Student: The target is an HPt domain-containing protein from unclassified Achromobacter, possibly shown as just one domain of it. Target sequence: MDADEDSSAGSRDRRTRANVFPKAILVAMRQATDASCGVISRALITHDPEAIWRELHALCGGLLSLGSVELAELCKGLQHVLREEGIEVFAGLWPALRAELMETLDALPAAQDDDVSS
The binder is a nanobody, and both chains are numbered sequentially. Starting sequence: QVQLQESGGGLVQPGGSLTLSCAASGYISSIKVMGWFRQAPGKENEGVAAIFMGDGDTTYADSVKGRFTISRDNAKDTVYLRMNSLKPEDTAIYYCASAEDEVAAISGFEYWGQGTQVTVSS

Modelled complex:
């Protein structure tokens, strides 16, 4: 259960695997992520790849601050599709990728914190 | 089926204004999103503005924000693009487009008009 065995490179990040995300932060990030996804959807309607990239880049930067490997890989995938496959391919995949992003965020373990949901 | 007809294009001086109209006919009750696109000489088609026909919510390309306004009439069968502070780079053929929902609009809109020319030149 010490991370030495399964962490040749990752032992330095053991804390990020469990109960490292305060609930209030996850709630705030969920709301911000949903809003950013809405902005991306509307930018897709006008076919504005620079606006989509700008919002995706900002969203991914915020999500990376959580230290989640799963979210980081999803962010890389989203950016890869937009850059390498183009806006039309990204647009076709976007509803499913958005759902997967939100599900991944919702699945992050919440720390036991003293913030009371109101 | 949906048919779209643009009008209102023309020649205008830099800094001037112009209003485009797009009349929809056919099964207009199926239209959820209408938008304006443009294609300048030597450039790819780009989105300008879009409006959700039900609640009137709008979105704009960054290059036109603050200068262009999309709106719709009460019957929700006509949309307008009011263009202010026009620049030479706004010179393009402007196309109206419609979609049955947001997913269809994201995928590239289903119905298109024939286009109307806007030329901004002194």
């Amino acid at each position: 259960m010490d991370a030495d065995e399964d962490s040749s490179a990752g032992s330095r990040d053991r804390r990020t695997r469990a109960n490292v995300f305060p609930k209030a932060i996850l709630v705030a990030m969920r709301q911000a992520t949903d809003a950013s996804c809405g902005v991306i959807s509307r930018a897709l309607i006008t076919h504005d790849p620079e606006a989509i990239w700008r919002e995706l880049h900002a969203l991914c930067g915020g999500l990376l601050s959580l230290g989640s490997v799963e979210l980081a890989e999803l962010c890389k995938g989203l950016q890869h599709v937009l850059r390498e496959e183009g806006i039309e391919v990204f647009a076709g995949l976007w509803p499913a990728l958005r759902a997967e992003l939100m599900e991944t965020l919702d699945a992050l373990p919440a720390a036991q914190d003293d913030d009371v949901s109101s | 089926q949906v048919q779209l007809q643009e009008s209102g294009g023309g020649l205008v001086q830099p800094g001037g204004s112009l209003t485009l109209s797009c009349a929809a006919s056919g099964y207009i009750s199926s239209i959820k999103v209408m938008g304006w696109f443009r294609q300048a000489p030597g450039k790819e088609n780009e989105g300008v503005a879009a409006i959700f026909m039900g609640d009137g919510d709008t979105t704009y390309a960054d290059s036109v924000k603050g200068r262009f306004t999309i709106s719709r009439d009460n019957a929700k069968d006509t949309v307008y693009l009011r263009m202010n502070s026009l620049k030479p780079e706004d010179t393009a053929i402007y196309y109206c487009a419609s979609a049955e929902d947001e997913v269809a609009a994201i995928s590239g809109f289903e119905y298109w008009g024939q286009g109307t020319q806007v030329t901004v030149s002194s």
All the structures and binding effects discussed here are computed by a model; nothing has been measured in a laboratory. The first mutant is F52Y + S107K, one mutation in CDR2 and one in CDR3. What happens?

Tutor: Predicted binding is stronger, so both mutations are carried forward. The starting design has no reliably placed complex, so its old contacts can't be read. In the mutant, the binder's Tyr52 packs against the target's Arg42 and Ile45, while its Lys107 only grazes Gly92. Tyr52 may suit this spot because its ring can lie against an oily neighbor while its hydroxyl tolerates a charged one. The two mutations came together, so neither earns the credit alone.

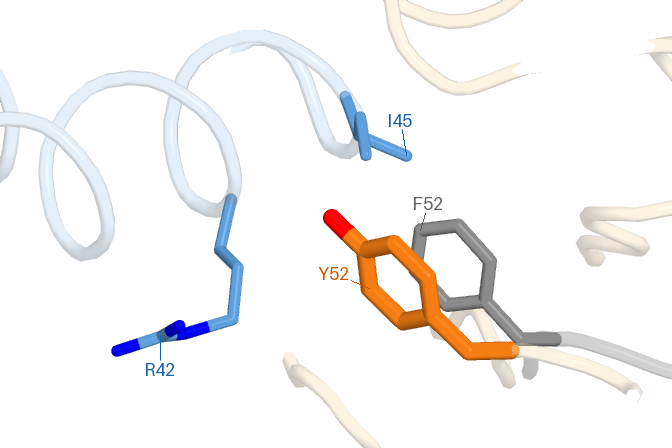
Close-up of F52Y near the target's Arg42 and Ile45, with the old side chain gray, the new one orange and the target's residues blue. Only one of the repeated predictions is pictured each time, with dashes for its possible hydrogen bonds; the text goes by what most predictions agree on, which may be fewer bonds.

Student: Next, D57E + I106R. Asp57 is in CDR2 and forms a salt bridge with the target's Arg42; Ile106 is in CDR3, against Ser41, Leu44 and Ala91.

Tutor: The double mutant is predicted to destabilize the complex severely. The model no longer places the binder with confidence, so neither new side chain has contacts to read. A likely contributor is Arg106, which puts a positive charge where an oily side chain sat against Leu44 and Ala91. D57E keeps the negative charge, but its own share is unknown.

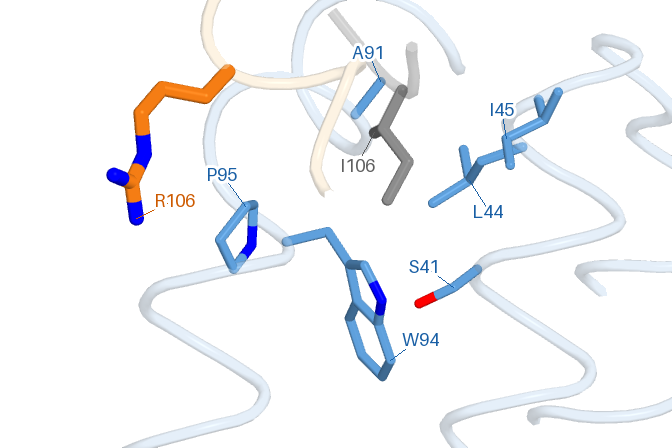
Close-up of I106R, laid onto the earlier design's pose, with the target's Ser41, Leu44, Ile45, Ala91, Trp94 and Pro95.

Student: What about I106N alone, on the same best design so far?

Tutor: Computed binding goes down, though less drastically. Ile106 loses its packing on the target's Ser41, Leu44 and Ala91, and no dependable pose replaces it. Asn is polar, so it probably makes a poorer partner for the oily part of that patch.

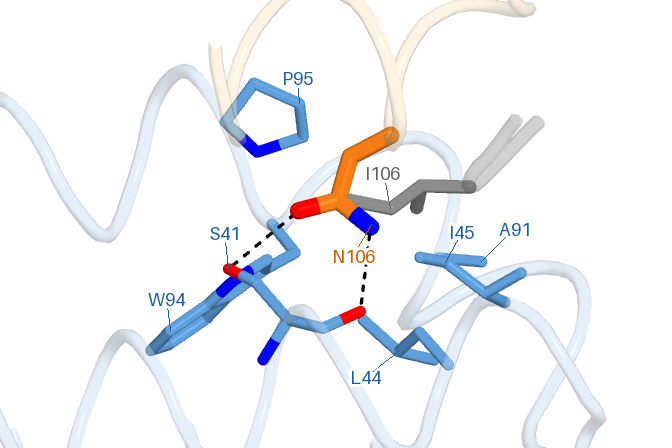
Close-up of I106N with the target's Ser41, Leu44, Ile45, Ala91, Trp94 and Pro95.

Student: Then T59I + I106F keeps position 106 oily. Thr59, in CDR2, packs on the target's Arg42.

Tutor: The predicted effect is strongly negative, and the placement becomes uncertain. Phe106 is oily but larger than Ile, so size may matter as well as greasiness. T59I also swaps a polar side chain for an oily one beside charged Arg42. The pair can't be separated here.

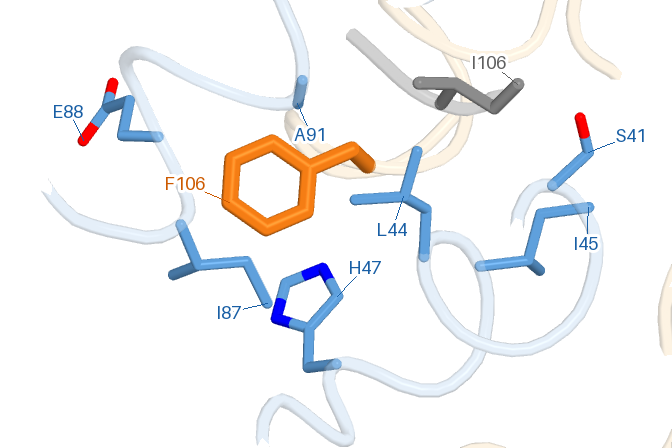
Close-up of I106F with the target's Ser41, Leu44, Ile45, His47, Ile87, Glu88 and Ala91.

Student: A105G trims the neighboring CDR3 residue, which packs on the target's Ile45.

Tutor: Predicted binding is weaker. Gly has no side chain, so the small oily contact that Ala105 makes with Ile45 is probably missed. The model gives no trustworthy new pose to confirm that.

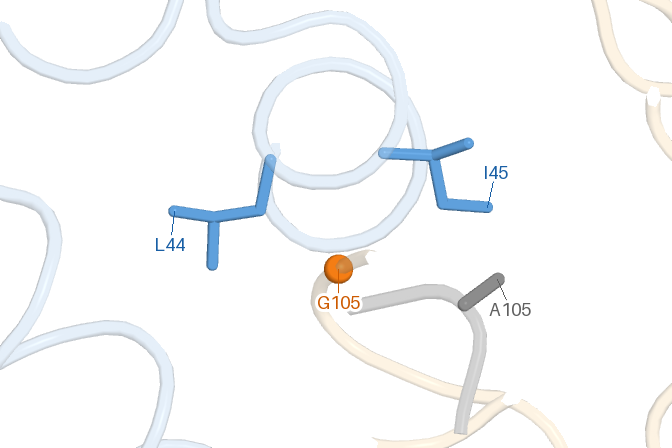
Close-up of A105G with the target's Leu44 and Ile45.

Student: And T59G + E102G? Glu102, in CDR3, lightly touches the target's Ser41, Ile45 and Arg98.

Tutor: This mutant is predicted to destabilize the complex by a wide margin. It removes Thr59's packing on Arg42 and Glu102's light contacts at once, and the pose is lost. Losing a negative charge near the target's positive Arg98 may hurt, but the shares can't be divided.

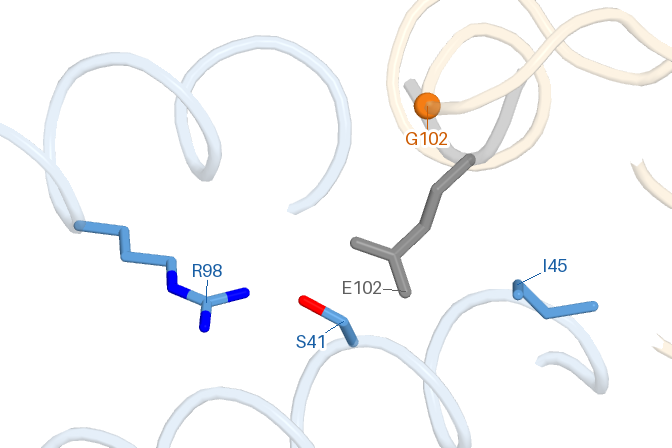
Close-up of E102G, laid onto the earlier design's pose, with the target's Ser41, Ile45 and Arg98.

Student: A50M enlarges a small CDR2 residue that just brushes the target's Ile45 and Thr46. Does the extra oily surface help?

Tutor: No, computed binding goes down sharply. Met is oily like Ala but much longer, so crowding is a reasonable inference. With no confident placement, it remains only that.

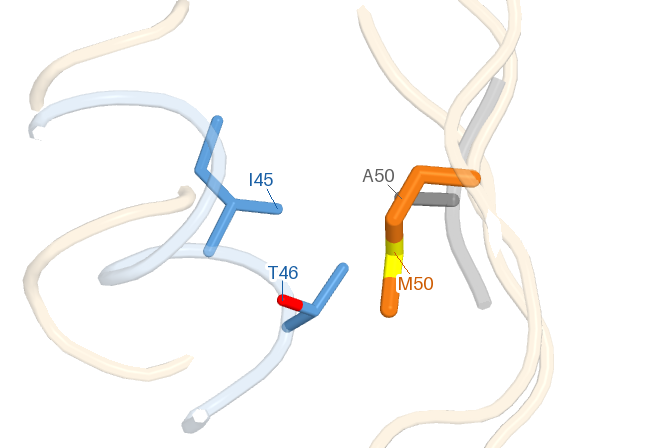
Close-up of A50M with the target's Ile45 and Thr46.

Student: Y52W keeps an aromatic ring against the target's Arg42 and Ile45.

Tutor: The predicted effect is negative. Tyr52's packing on both residues is no longer seen in a reliable pose. Trp is aromatic too, so its greater bulk may be the difficulty.

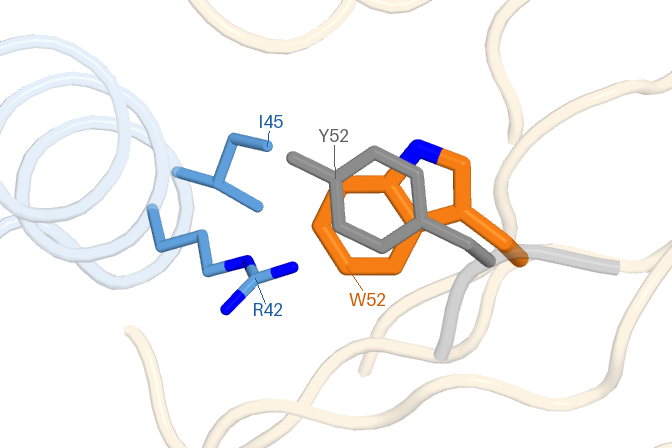
Close-up of Y52W with the target's Arg42 and Ile45.

Student: Back at position 105, A105E brings in a charge.

Tutor: Predicted binding is far weaker. Ala105 packs on the target's oily Ile45, and a charged side chain is probably a poor substitute there. Again, the mutant's pose can't be trusted.

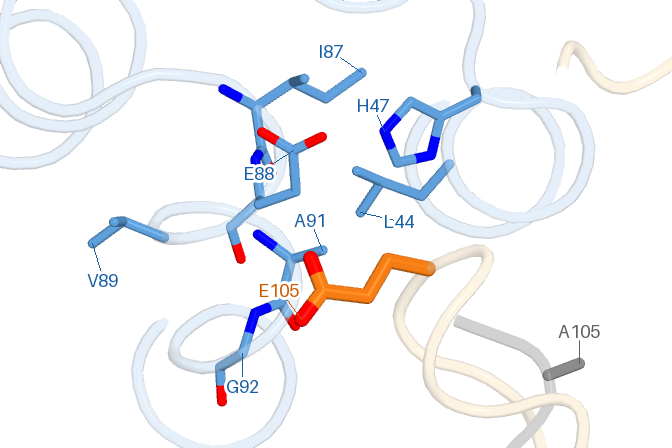
Close-up of A105E, laid onto the earlier design's pose, with the target's Leu44, His47, Ile87, Glu88, Val89, Ala91 and Gly92.

Student: E102Q changes almost nothing in size. Is it neutral?

Tutor: Far from it: the mutation is predicted to destabilize the complex strongly. Glu102 makes only slight contacts with the target's Ser41, Ile45 and Arg98, but Gln lacks its negative charge. That charge probably matters near positive Arg98, although the mutant has no clear pose to check.

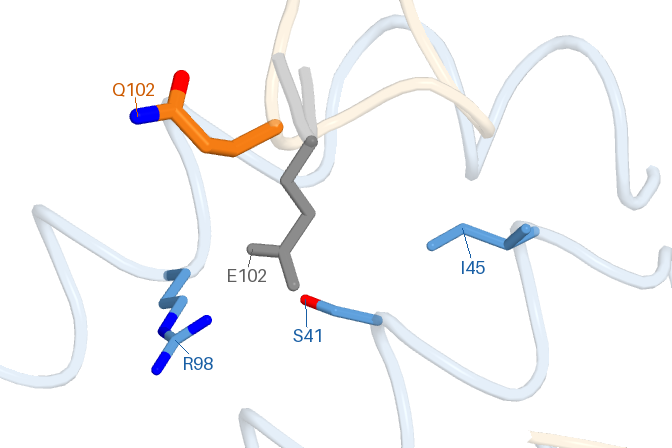
Close-up of E102Q, laid onto the earlier design's pose, with the target's Ser41, Ile45 and Arg98.

Student: Next comes Y52F + K107H, which removes a hydroxyl in CDR2 and swaps Lys for His in CDR3.

Tutor: Computed binding goes down. Before the change, Tyr52 packs on the target's Arg42 and Ile45, and Lys107 grazes Gly92; afterwards neither position has a dependable contact. His is usually less positively charged than Lys, but nothing here shows which mutation does the harm.

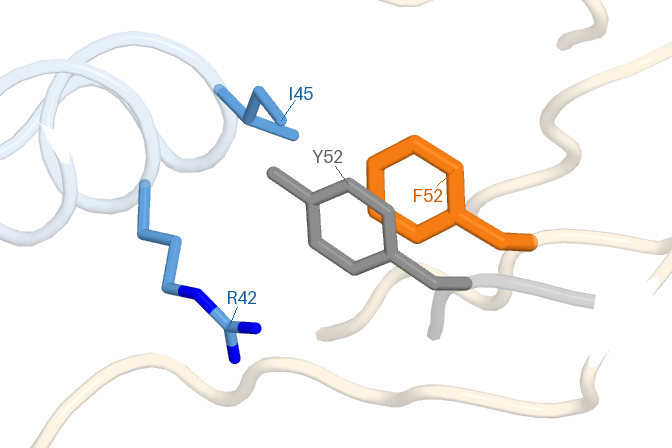
Close-up of Y52F with the target's Arg42 and Ile45.

Student: V103M lengthens an oily CDR3 side chain that packs on the target's Pro95.

Tutor: Predicted binding is weaker, and the pose becomes unclear. Both side chains are oily, so the contacts offer no firm reason.

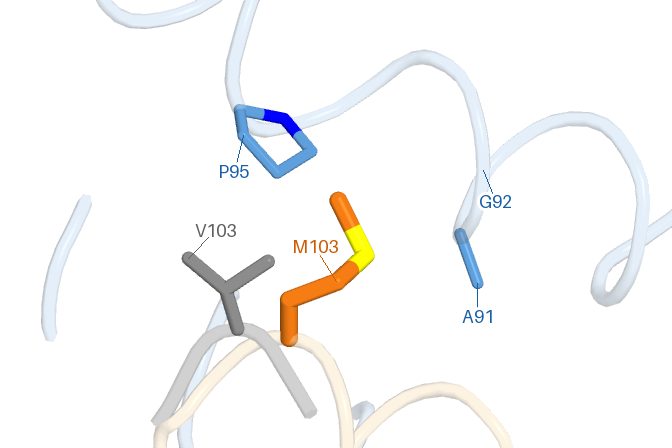
Close-up of V103M with the target's Ala91, Gly92 and Pro95.

Student: K107R keeps the positive charge near the target's Gly92. Is it tolerated?

Tutor: The predicted effect is negative here too. Charge alone evidently isn't enough, but Lys107's faint contact with Gly92 doesn't explain the drop.

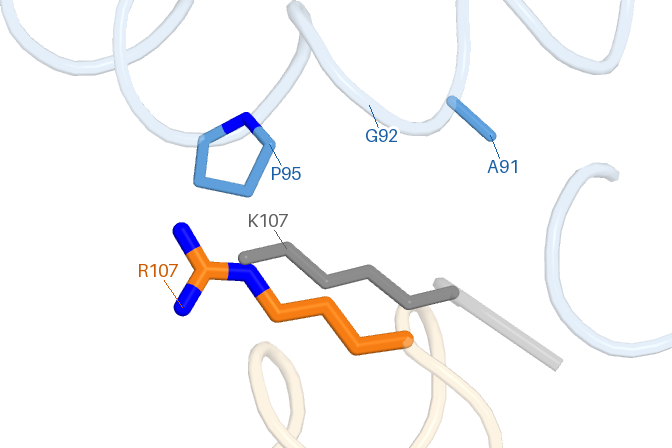
Close-up of K107R with the target's Ala91, Gly92 and Pro95.

Student: T59Y, by itself, puts an aromatic ring near the target's Arg42.

Tutor: It is predicted to destabilize the complex. Thr59 packs on Arg42, whereas Tyr59 has no reliable placement. Tyr is much larger, so poor fit is a plausible reason.

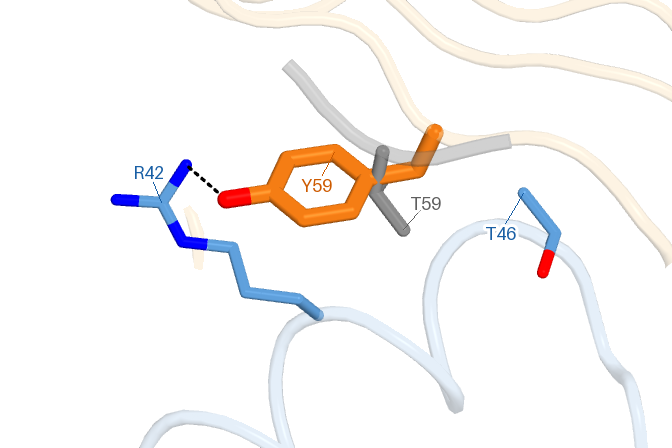
Close-up of T59Y with the target's Arg42 and Thr46.

Student: Now a triple mutant of the best design so far: Y52F + V103Y + A105G.

Tutor: Computed binding goes up by a large margin, and all three mutations are carried forward. The binder shifts on the target. Phe52 still packs on Arg42 but leaves Ile45, which Ala50 now packs against. Tyr103 trades Pro95 for Cys37, Gly38 and Arg98, and its backbone hydrogen-bonds to Trp94. Gly105 touches its neighbors only lightly, Lys107 gains packing on Ala91, and Ile106 loses its packing on Ser41 and Leu44. Tyr103's larger aromatic surface may help, but no mutant isolates it. A105G did poorly alone in the earlier pose, so its value may depend on its partners.

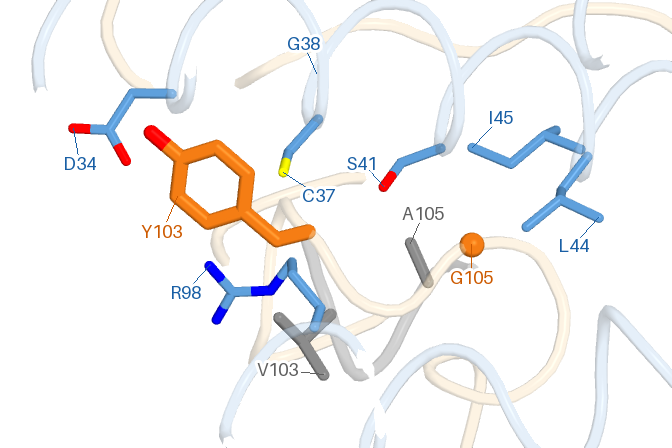
Close-up of V103Y and A105G, the old binder laid onto the new pose, with the target's Asp34, Cys37, Gly38, Ser41, Leu44, Ile45 and Arg98.

Student: On that design, D101N + G105A + K107Y changes three CDR3 positions.

Tutor: Predicted binding is much weaker. Asp101 lightly touches the target's Arg98, Gly105 skims Ser41, Leu44, Ile45 and Trp94, and Lys107 packs on Ala91 and Gly92. None of this survives in a confident pose. Asn101 lacks the negative charge that suits Arg98, which may contribute, but the three effects are tangled.

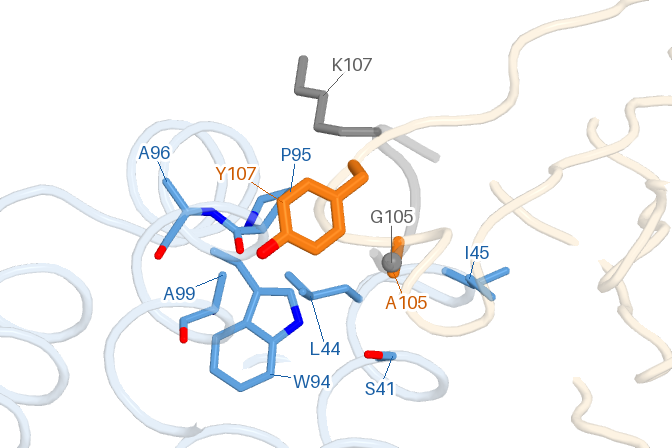
Close-up of G105A and K107Y, laid onto the earlier design's pose, with the target's Ser41, Leu44, Ile45, Trp94, Pro95, Ala96 and Ala99.

Student: I106N returns, now in the shifted pose. Does it behave as before?

Tutor: This time it is predicted to stabilize the complex, and it is carried forward. Ile106 had been reduced to light touches on the target's Leu44, Ile45 and Ala91; Asn106 packs on Leu44. With less oily packing to lose, a polar side chain is probably easier to accept.

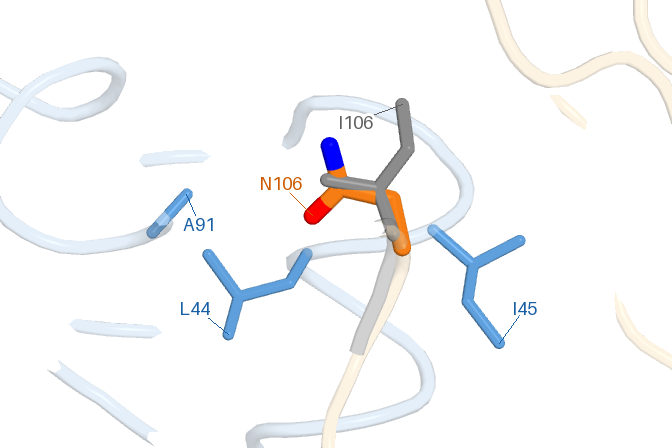
Close-up of I106N with the target's Leu44, Ile45 and Ala91.

Student: Would N106Y reach further?

Tutor: It does, yet the predicted effect is strongly negative. Tyr106 packs on the target's Leu44, Ile45, His47, Glu88 and Ala91, and hydrogen-bonds to Glu88. Meanwhile, the backbone hydrogen bonds from Glu102 and Gly105 to Ser41 disappear, as does Ala104's packing on Pro95. Those losses may outweigh the gains, though the contacts don't settle it.

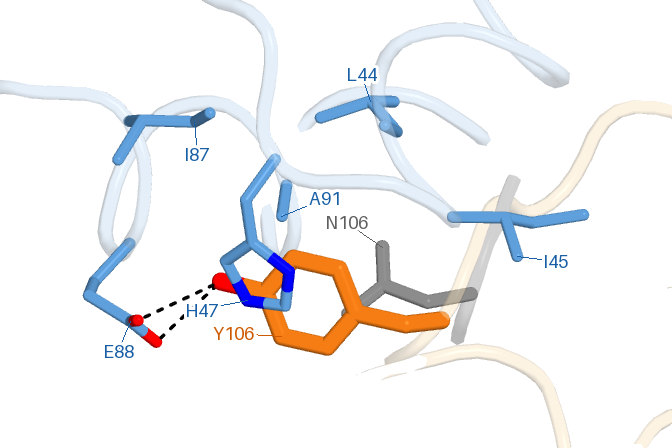
Close-up of N106Y with the target's Leu44, Ile45, His47, Ile87, Glu88 and Ala91.

Student: So which design finishes best?

Tutor: The one carrying I106N on the triple mutant, with predicted binding far stronger than the start's. Against the start it has V103Y, A105G, I106N and S107K; position 52 is Phe again. Final sequence: QVQLQESGGGLVQPGGSLTLSCAASGYISSIKVMGWFRQAPGKENEGVAAIFMGDGDTTYADSVKGRFTISRDNAKDTVYLRMNSLKPEDTAIYYCASAEDEYAGNKGFEYWGQGTQVTVSS

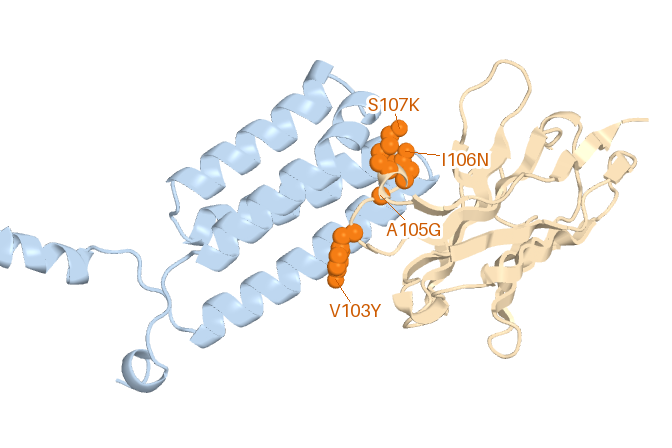
The whole final complex, with the target pale blue, the binder pale orange and side chains that differ from the start as orange spheres.

Student: What does this target want from a binder?

Tutor: The predictions favor acids facing its arginines: Asp57 forms a salt bridge with Arg42, and Asp101 with Arg98. Glu102 should keep its charge, since even Gln is costly. The evidence on Asp57 and Asp101 is weaker, because they changed only alongside other residues.

In CDR2, they favor small Ala50, Thr59, and Phe or Tyr at 52, depending on the pose; Met50, Tyr59 and Trp52 all do worse. In CDR3, Tyr103 covers Cys37, Gly38 and Arg98 in the best design, though its benefit was never isolated. Lys107 is the best choice seen beside Ala91 and Gly92; Arg is worse, and His and Tyr fail in combinations.

Positions 105 and 106 depend on the pose. Ala105 and Ile106 suit the earlier one, Gly105 and Asn106 the later one. What to avoid is a charge at 105 or a bulky side chain at 106, where even added contacts don't rescue Tyr. After a shift in pose, a rejected mutation can deserve another look.